# Mutations in a nanobody against a bacterial winged helix-turn-helix protein

The target is a winged helix-turn-helix domain-containing protein from bacteria, and the binder is a nanobody of 124 residues.

Target sequence: MSIPKHDQIRVPALSLLADRGQLKLREFEQPLAKYFGLSDSEVQEEYDSGNGKIFYDRISWALSYMNMAGLLNKPKWGVYEINELGKERLKAPEVLNQFIAAQFTEQQVTWFNKPDSPVKRK

Starting binder sequence: QVQLVESGGGLVQAGGSLRLSCAASRRISNYIAIAWFRQAPGKEREFVAKITWNSGDTTYGDSVKGRFTISRDKGKNTVYLQMDSLKPEDTAVYYCAAILTFRDDVRPEDVNYWGQGTQVTVSS

The two are predicted to dock like this:
């Protein structure tokens, strides 16, 4: 079993919030690990760089993308909850990733089109 | 949205077996679980069995434990219900259901999408 990518974590993470209301980041790990059938060693696996646990980090990125796409509220630092848009988008889980990607593409277009925005070298 | 199509229903003698299938129009991996419910005449829909798609974890209703087995084939995007030692009390319309909740005590109001149902009739 491989550790899921952050875009595979989005639907189950959003569903968990809909079931339970508010959750801290660390509270996602065990329910999602069980859902994905991860072993204890997979949950504890770290990046080769030593920069933390892979699964935990990917949960954090899944939440970050959903929050930036407007699907979550953060009532306190480190605390997440699903908002009304998030509940609406969860009704069509098969296109959730497409919806999220469209929000970033629109943001990128808005960013590039701002008159005073710096253009960074690639 | 997902469409769920049940098949494999029919008439069978008590003590016999049937295998129901639930095929999905979209990848079931977009959902948390697939469940079977059943509805006998004059009764409310009753939870039968649930399988969590990714982990394969199963949950059964008390009335079917030991007799029914839920399984999945990820390659065929299909869920099965093997029904053994059938009793006349098992006579019902069986519904496949797509679930977006982690709750083990799944009720009909927790179901996101229903199939159209398939009739199972167990004669004495």
């Amino acid at each position: 079993m491989s550790i899921p990518k952050h875009d595979q974590i989005r639907v189950p993470a959003l569903s968990l919030l809909a079931d339970r209301g508010q959750l801290k980041l660390r509270e996602f790990e065990q329910p999602l690990a069980k859902y994905f059938g991860l072993s204890d060693s997979e949950v504890q696996e770290e990046y080769d760089s030593g920069n933390g646990k892979i699964f935990y980090d990917r949960i954090s990125w899944a939440l970050s993308y959903m929050n930036m796409a407007g699907l979550l509220n953060k009532p306190k630092w480190g605390v997440y909850e699903i908002n009304e848009l998030g509940k609406e988008r969860l009704k069509a889980p098969e296109v959730l990733n497409q919806f999220i990607a469209a929000q970033f593409t629109e943001q990128q277009v808005t960013w590039f089109n701002k008159p005073d925005s710096p253009v960074k070298r690639k | 949205q997902v469409q769920l199509v049940e098949s494999g229903g029919g008439l069978v003698q008590a003590g016999g077996s049937l295998r129901l299938s639930c095929a999905a129009s979209r990848r079931i991996s977009n959902y948390i679980a697939i469940a079977w419910f059943r509805q006998a005449p004059g009764k409310e829909r009753e939870f039968v069995a649930k399988i969590t798609w990714n982990s394969g974890d199963t949950t059964y209703g008390d009335s079917v434990k030991g007799r029914f087995t839920i399984s999945r084939d990820k390659g065929k995007n299909t869920v099965y219900l093997q029904m053994d030692s059938l009793k006349p009390e098992d006579t019902a319309v069986y519904y496949c259901a797509a679930i977006l909740t982690f709750r083990d005590d799944v009720r009909p109001e927790d179901v996101n999408y229903w199939g159209q149902g398939t009739q199972v009739t167990v004669s004495s």

Residues are numbered sequentially along each chain, not by an antibody scheme. All structures and binding outcomes below are computed predictions; none has been measured.

## The site

The modelled site is mostly helical: Val11, Pro12, Ser15, Leu16, Asp19, Lys34, Tyr35, Phe36, Leu90 and Lys91 of the target lie in helices, and Gly37, Pro93 and Glu94 in loops. All three binder loops reach it. In CDR1, Asn30 touches target Glu94, Tyr31 bonds to Tyr35 and Glu94 and rests on Pro93, and Ile32 sits against Pro12, Ser15 and Tyr35. In CDR2, Thr52, Asn54 and Ser55 all meet Tyr35. In CDR3, Leu100, Thr101, Phe102 and Tyr113 reach Ser15, Asp19, Pro12 and Lys91, among others.

Each variant below is compared with the parent, the best design so far. The starting design is the first parent.

## I32L and F102L

I32L with F102L renders the binder less potent at binding the target, by prediction, and the parent stays. Ile32 loses its lasting contacts with target Pro12, Ser15 and Tyr35. At 102, leucine still touches Pro12 and Tyr35 but gives up Ser15, Leu16 and the backbone hydrogen bond to Asp19, and the modelled pose shifts. Leucine's lack of an aromatic ring may explain the loss at 102.

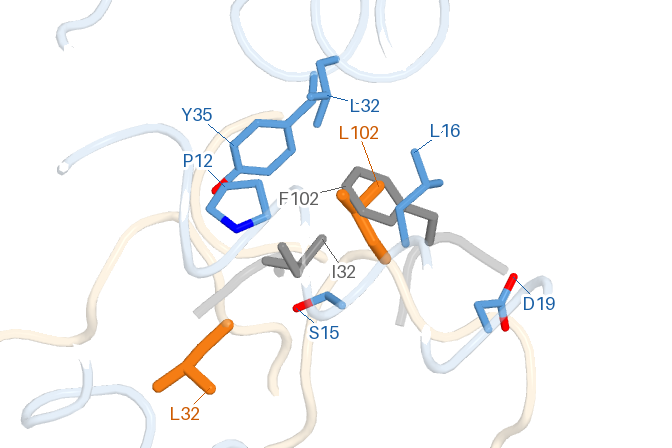
I32L and F102L near target Pro12, Ser15, Leu16, Asp19 and Tyr35; old side chains are gray, new ones orange and target residues blue. Only one of the repeated predictions is pictured each time, with dashes for its possible hydrogen bonds; the discussion ignores those that don't recur across predictions.

## F102Y and R103W

If the parent is edited by F102Y and R103W, it is predicted to bind the target far less strongly, so it is kept. Phe102 covers target Pro12, Ser15, Leu16 and Tyr35, while Arg103 only grazes Asp19. The model finds no reliable placement for the variant. Tyrosine adds a polar hydroxyl to a largely nonpolar contact, and tryptophan removes a positive charge near an acid; either may contribute.

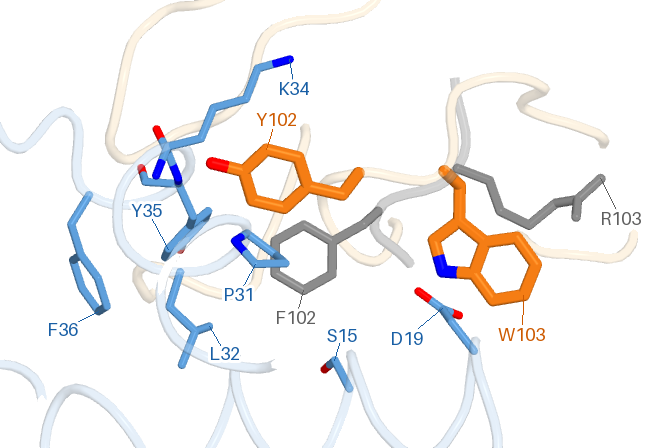
F102Y and R103W, laid onto the earlier design's pose, near target Ser15, Asp19, Lys34 and Tyr35.

## I32M and N54Q

Once I32M and N54Q are in the sequence, predicted affinity is much lower, and the parent is unchanged. Ile32 rests on target Pro12, Ser15 and Tyr35; Asn54 in CDR2 packs against Tyr35 and hydrogen-bonds to it. Neither replacement is placed with confidence. Both new side chains are longer than the old, which may suit these close contacts poorly.

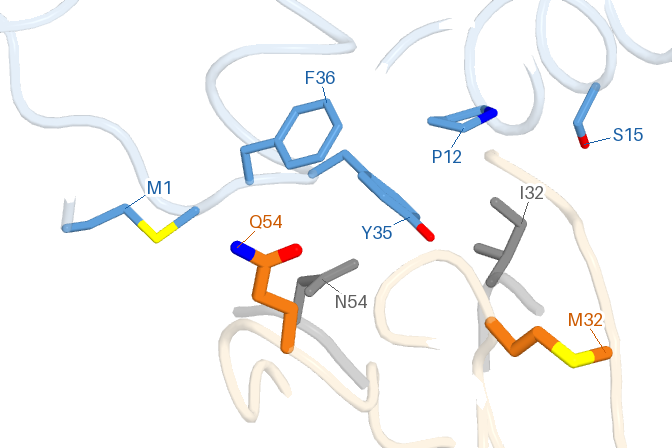
I32M and N54Q near target Pro12, Ser15, Tyr35 and Phe36.

## I32T and S55N

With I32T and S55N in place, the binder is predicted to underperform the parent by a wide margin, and is not carried forward. Ile32 supplies nonpolar contact to target Pro12 and Tyr35, whereas Ser55 pairs with Tyr35 backbone to backbone. The variant's pose is unresolved. Threonine is more polar than isoleucine, a plausible weakness at 32, but the pair leaves the two effects unseparated.

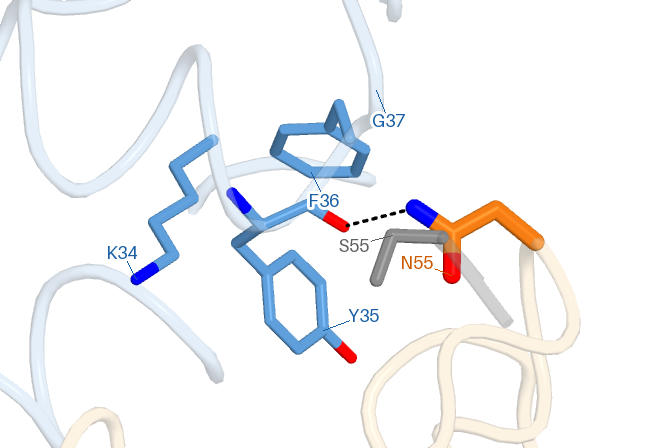
S55N near target Lys34, Tyr35, Phe36 and Gly37.

## N30T and S55D

With N30T and S55D, the predicted affinity of the binder for the target falls sharply; the parent stands. Asn30 touches target Glu94, and Ser55 makes its backbone pairing with Tyr35. No dependable pose emerges for the variant. Because the Ser55 bond does not involve the side chain, the parent's contacts do not explain the size of the loss.

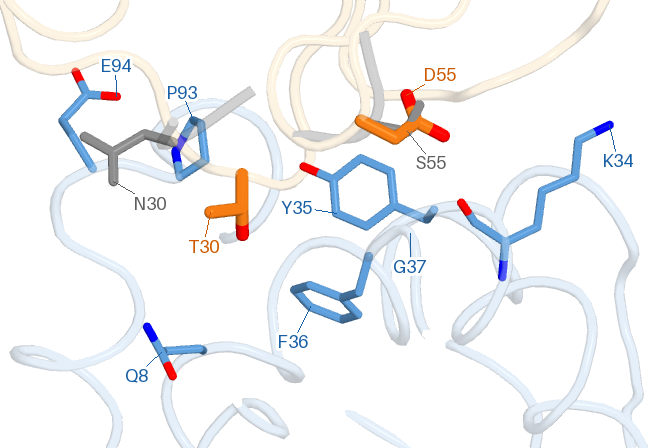
N30T and S55D, laid onto the earlier design's pose, near target Lys34, Tyr35, Pro93 and Glu94.

## Y31H and T101I

Y31H with T101I renders the binder far less potent at binding the target, according to the model, and the parent remains. Tyr31 bonds to target Tyr35 through its backbone and to Glu94, and lies on Pro93; Thr101 in CDR3 hydrogen-bonds to Asp19. The variant has no trustworthy pose. Isoleucine has no hydroxyl with which to replace the Asp19 bond, a likely part of the cost.

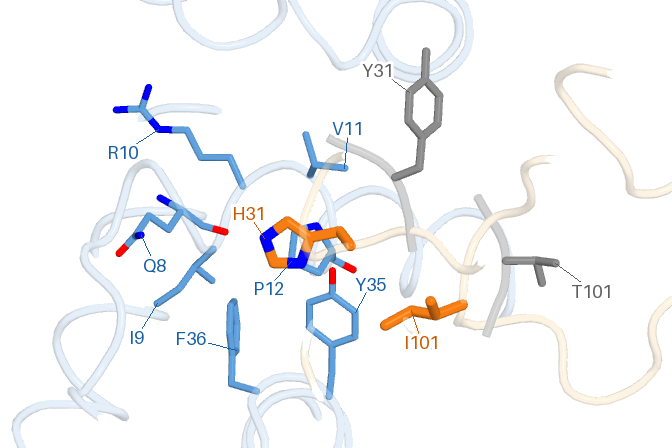
Y31H and T101I, laid onto the earlier design's pose, near target Val11, Pro12 and Tyr35.

## D104S and Y113R

If the parent is edited by D104S and Y113R, it is predicted to bind the target more strongly, and this variant becomes the new parent. Position 104 has no steady target contact before or after. Tyr113 hydrogen-bonds to the backbone of target Lys91, and Arg113 does not keep that bond. The contacts therefore do not account for the gain, nor do they show which mutation brings it.

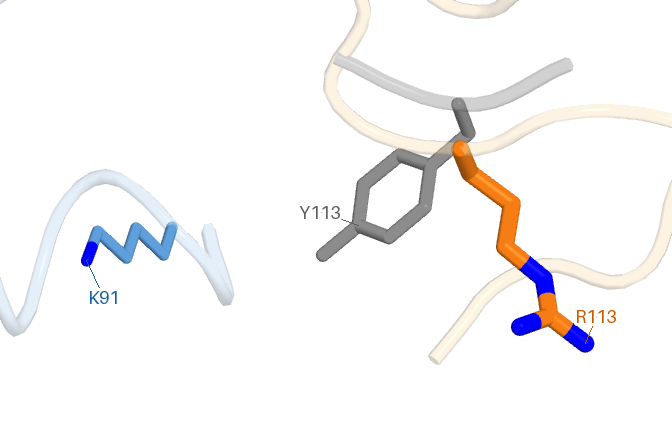
Y113R near target Lys91.

## Y31D and L100I

Once Y31D and L100I are in the sequence, predicted affinity is far lower, and the parent is retained. Tyr31 contacts target Tyr35, Pro93 and Glu94; Leu100 packs against Leu90 and Pro93 and makes a backbone hydrogen bond to Ser15. The variant's placement is uncertain. Aspartate loses the aromatic ring and brings a negative charge towards Glu94, which probably hurts.

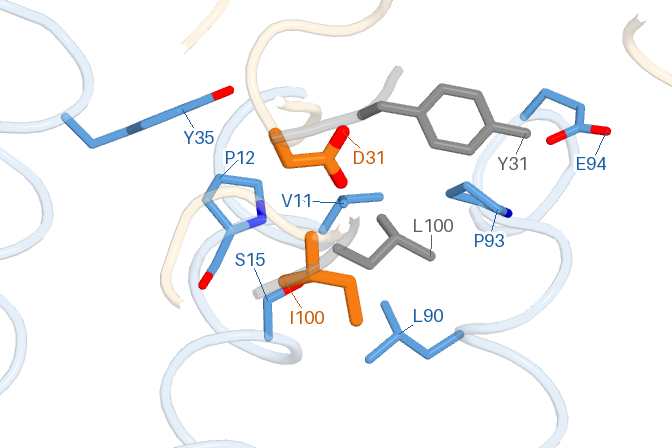
Y31D and L100I, laid onto the earlier design's pose, near target Ser15, Tyr35, Leu90, Pro93 and Glu94.

## N30E and F102V

With N30E and F102V in place, the binder is predicted to underperform the parent heavily, so the parent carries on. Asn30 lies against target Glu94, and Phe102 spans Pro12, Ser15, Leu16 and Tyr35. The model cannot settle the variant's pose. Valine is much smaller than phenylalanine and would probably cover less of this surface, while glutamate sets like charges together at Glu94.

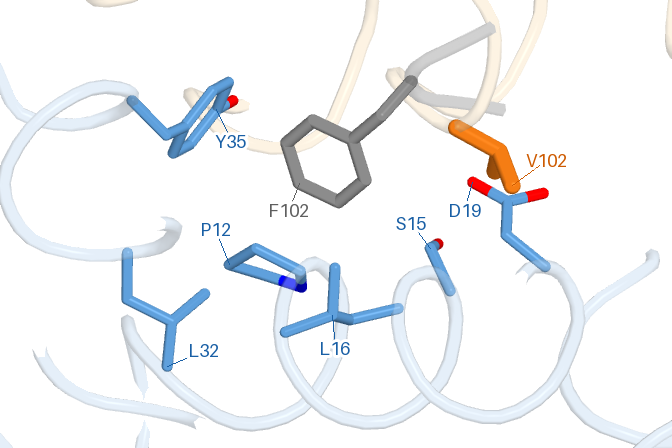
F102V, laid onto the earlier design's pose, near target Pro12, Ser15, Leu16, Asp19 and Tyr35.

## I32Y and F102Y

With I32Y and F102Y, the predicted affinity of the binder for the target drops steeply, leaving the parent in place. Both original side chains press on target Pro12, Ser15 and Tyr35, and Phe102 also reaches Leu16. With two tyrosines, the interface is not confidently modelled. Each adds a polar hydroxyl where the parent is nonpolar, a possible reason for the loss.

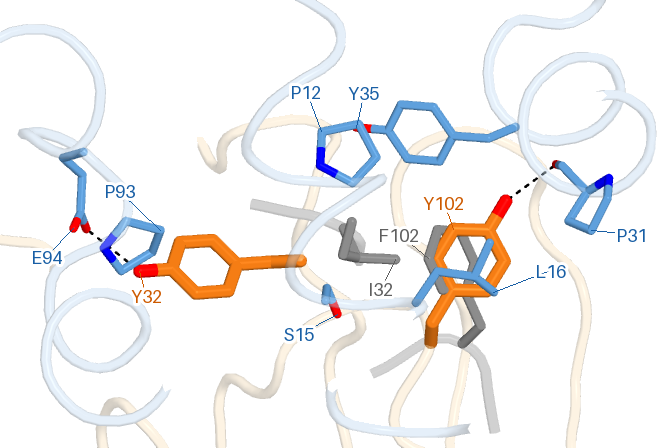
I32Y and F102Y near target Pro12, Ser15, Leu16, Tyr35, Pro93 and Glu94.

## N30K and R103N

N30K with R103N renders the binder far less potent at binding the target, the model predicts, and the parent is kept. Asn30 touches target Glu94; Arg103 makes slight contact with Asp19. The variant yields no reliable pose. Lysine's charge should complement Glu94, so charge at 30 does not explain the result; losing the positive charge near Asp19 may matter more.

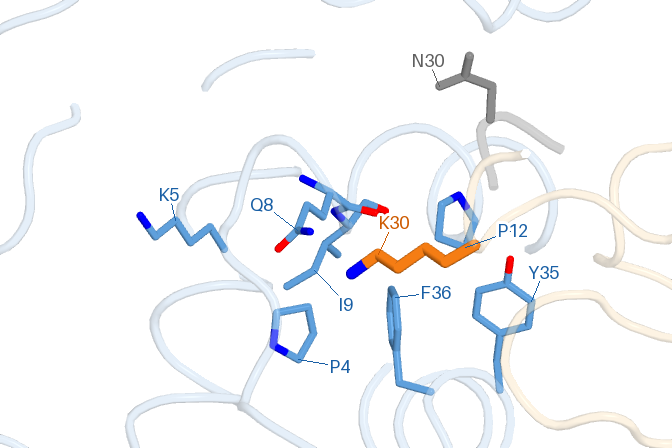
N30K, laid onto the earlier design's pose, near target Pro4, Lys5, Pro12 and Tyr35.

## L100F and F102G

If the parent is edited by L100F and F102G, it is predicted to bind the target far less strongly, and it is not replaced. Leu100 packs on target Leu90 and Pro93; Phe102 covers Pro12, Ser15, Leu16 and Tyr35. No firm pose is found for the variant. Glycine has no side chain to cover that second patch, probably a serious loss, though the part played by L100F is unknown.

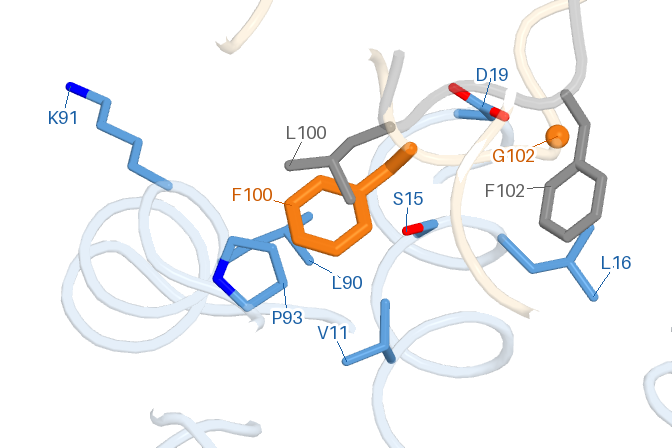
L100F and F102G, laid onto the earlier design's pose, near target Ser15, Leu16, Asp19, Leu90 and Pro93.

## S55G and T101P

Once S55G and T101P are in the sequence, predicted affinity is far lower, and the parent holds. Ser55 pairs with target Tyr35 through the backbone, and Thr101 hydrogen-bonds to Asp19. Neither contact can be confirmed in the variant, whose pose is unsettled. Proline, like isoleucine at this position, lacks threonine's hydroxyl, which may cost the Asp19 bond.

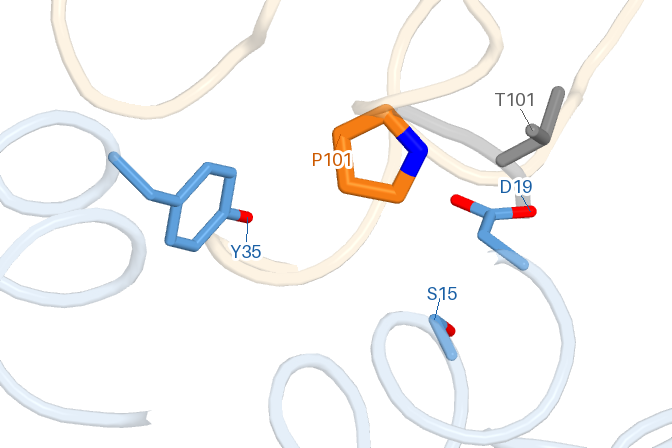
T101P, laid onto the earlier design's pose, near target Ser15, Asp19 and Tyr35.

## S55N and R103K

With S55N and R103K in place, the binder is predicted to outperform the parent, and it becomes the new parent. Asn55 hydrogen-bonds to the backbone of target Lys34 and packs on Tyr35, where Ser55 had only its backbone pairing with Tyr35. Lys103 grazes Asp19 just as Arg103 did. Asparagine's larger polar side chain may account for the added contacts, while lysine preserves the positive charge.

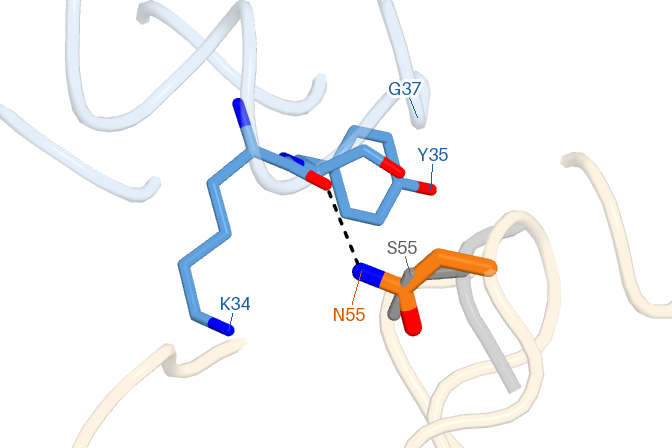
S55N near target Lys34, Tyr35 and Gly37.

## T52L and N54G

With T52L and N54G, the predicted affinity of the binder for the target rises, and this variant is the new parent. Leu52 still packs on target Tyr35. Gly54 gives up the asparagine side chain's contacts but forms a backbone hydrogen bond to Tyr35, and Ile32 and Asn55 gain backbone bonds to the same residue. Leucine's greater nonpolar surface probably suits the tyrosine ring, though the two effects are not separated.

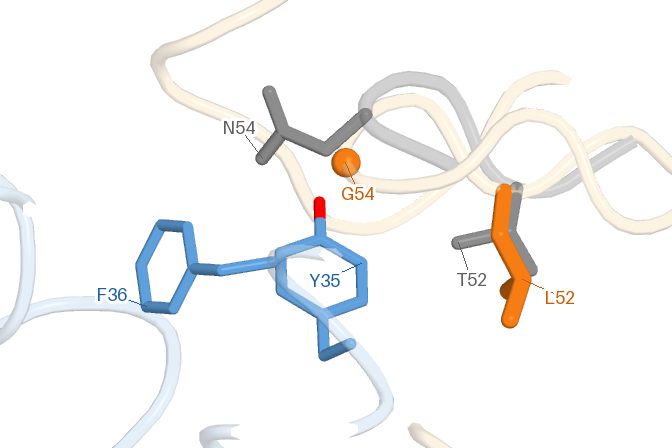
T52L and N54G near target Tyr35 and Phe36.

## L100P and F102L

L100P with F102L renders the binder far less potent at binding the target, by prediction, and the parent stays. Leu100 packs on target Leu90 and Pro93 and bonds to Ser15 through its backbone; Phe102 covers Pro12, Ser15, Leu16 and Tyr35. The variant has no confidently modelled interface. Leucine again removes the aromatic ring at 102, a likely contributor alongside the proline.

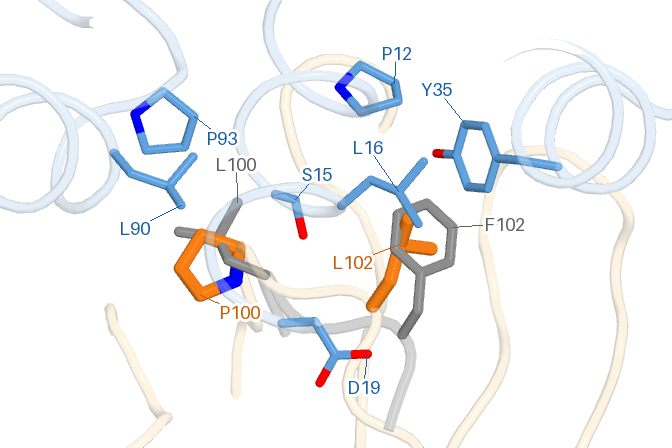
L100P and F102L near target Pro12, Ser15, Leu16, Tyr35, Leu90 and Pro93.

## The final design

The best design overall is the T52L and N54G variant, which also carries D104S, Y113R, S55N and R103K. It is predicted to bind far more strongly than the starting design, with a confidently modelled interface.

Final binder sequence: QVQLVESGGGLVQAGGSLRLSCAASRRISNYIAIAWFRQAPGKEREFVAKILWGNGDTTYGDSVKGRFTISRDKGKNTVYLQMDSLKPEDTAVYYCAAILTFKSDVRPEDVNRWGQGTQVTVSS

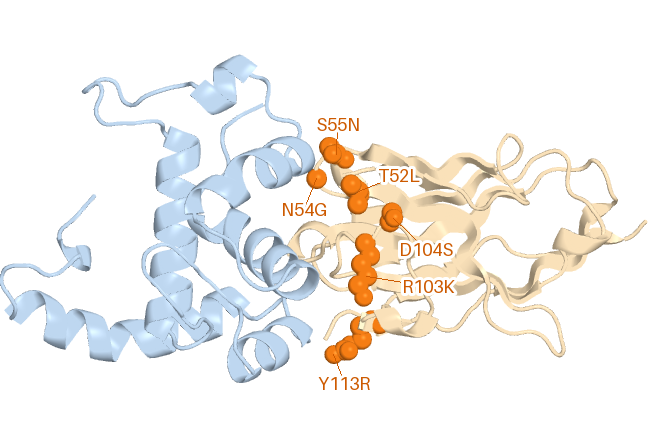
The whole final complex, with the target pale blue, the binder pale orange and the side chains that differ from the start as orange spheres.

## What this target wants from a binder

The predictions favor a nonpolar core around target Pro12, Ser15, Leu16 and Tyr35. Phenylalanine at 102 is the clearest preference: leucine, valine, glycine and tyrosine all appear only in losing variants, though always with a second mutation. Isoleucine at 32 has similar support against leucine, methionine, threonine and tyrosine. At 100, leucine is favored over isoleucine, phenylalanine and proline, with the same doubt.

Around this core, the predictions favor keeping Tyr31 against Pro93 and Glu94, and a hydroxyl at 101 for Asp19. Asn30 is best left alone, since threonine, glutamate and lysine all sit in losing pairs and charge alone does not explain why. A positive residue at 103 seems preferable: lysine is accepted, whereas tryptophan and asparagine accompany losses.

CDR2 is where change pays, facing Tyr35 and Lys34. Leucine at 52, glycine at 54 and asparagine at 55 all belong to the best design. S55N also appears in a losing pair with I32T, which hints that the threonine is the problem there. Longer glutamine at 54, and aspartate or glycine at 55, are less promising. Tyr113 is dispensable in the Y113R and D104S pair, and in the final model Asn112 bonds to the backbone of Lys91 instead.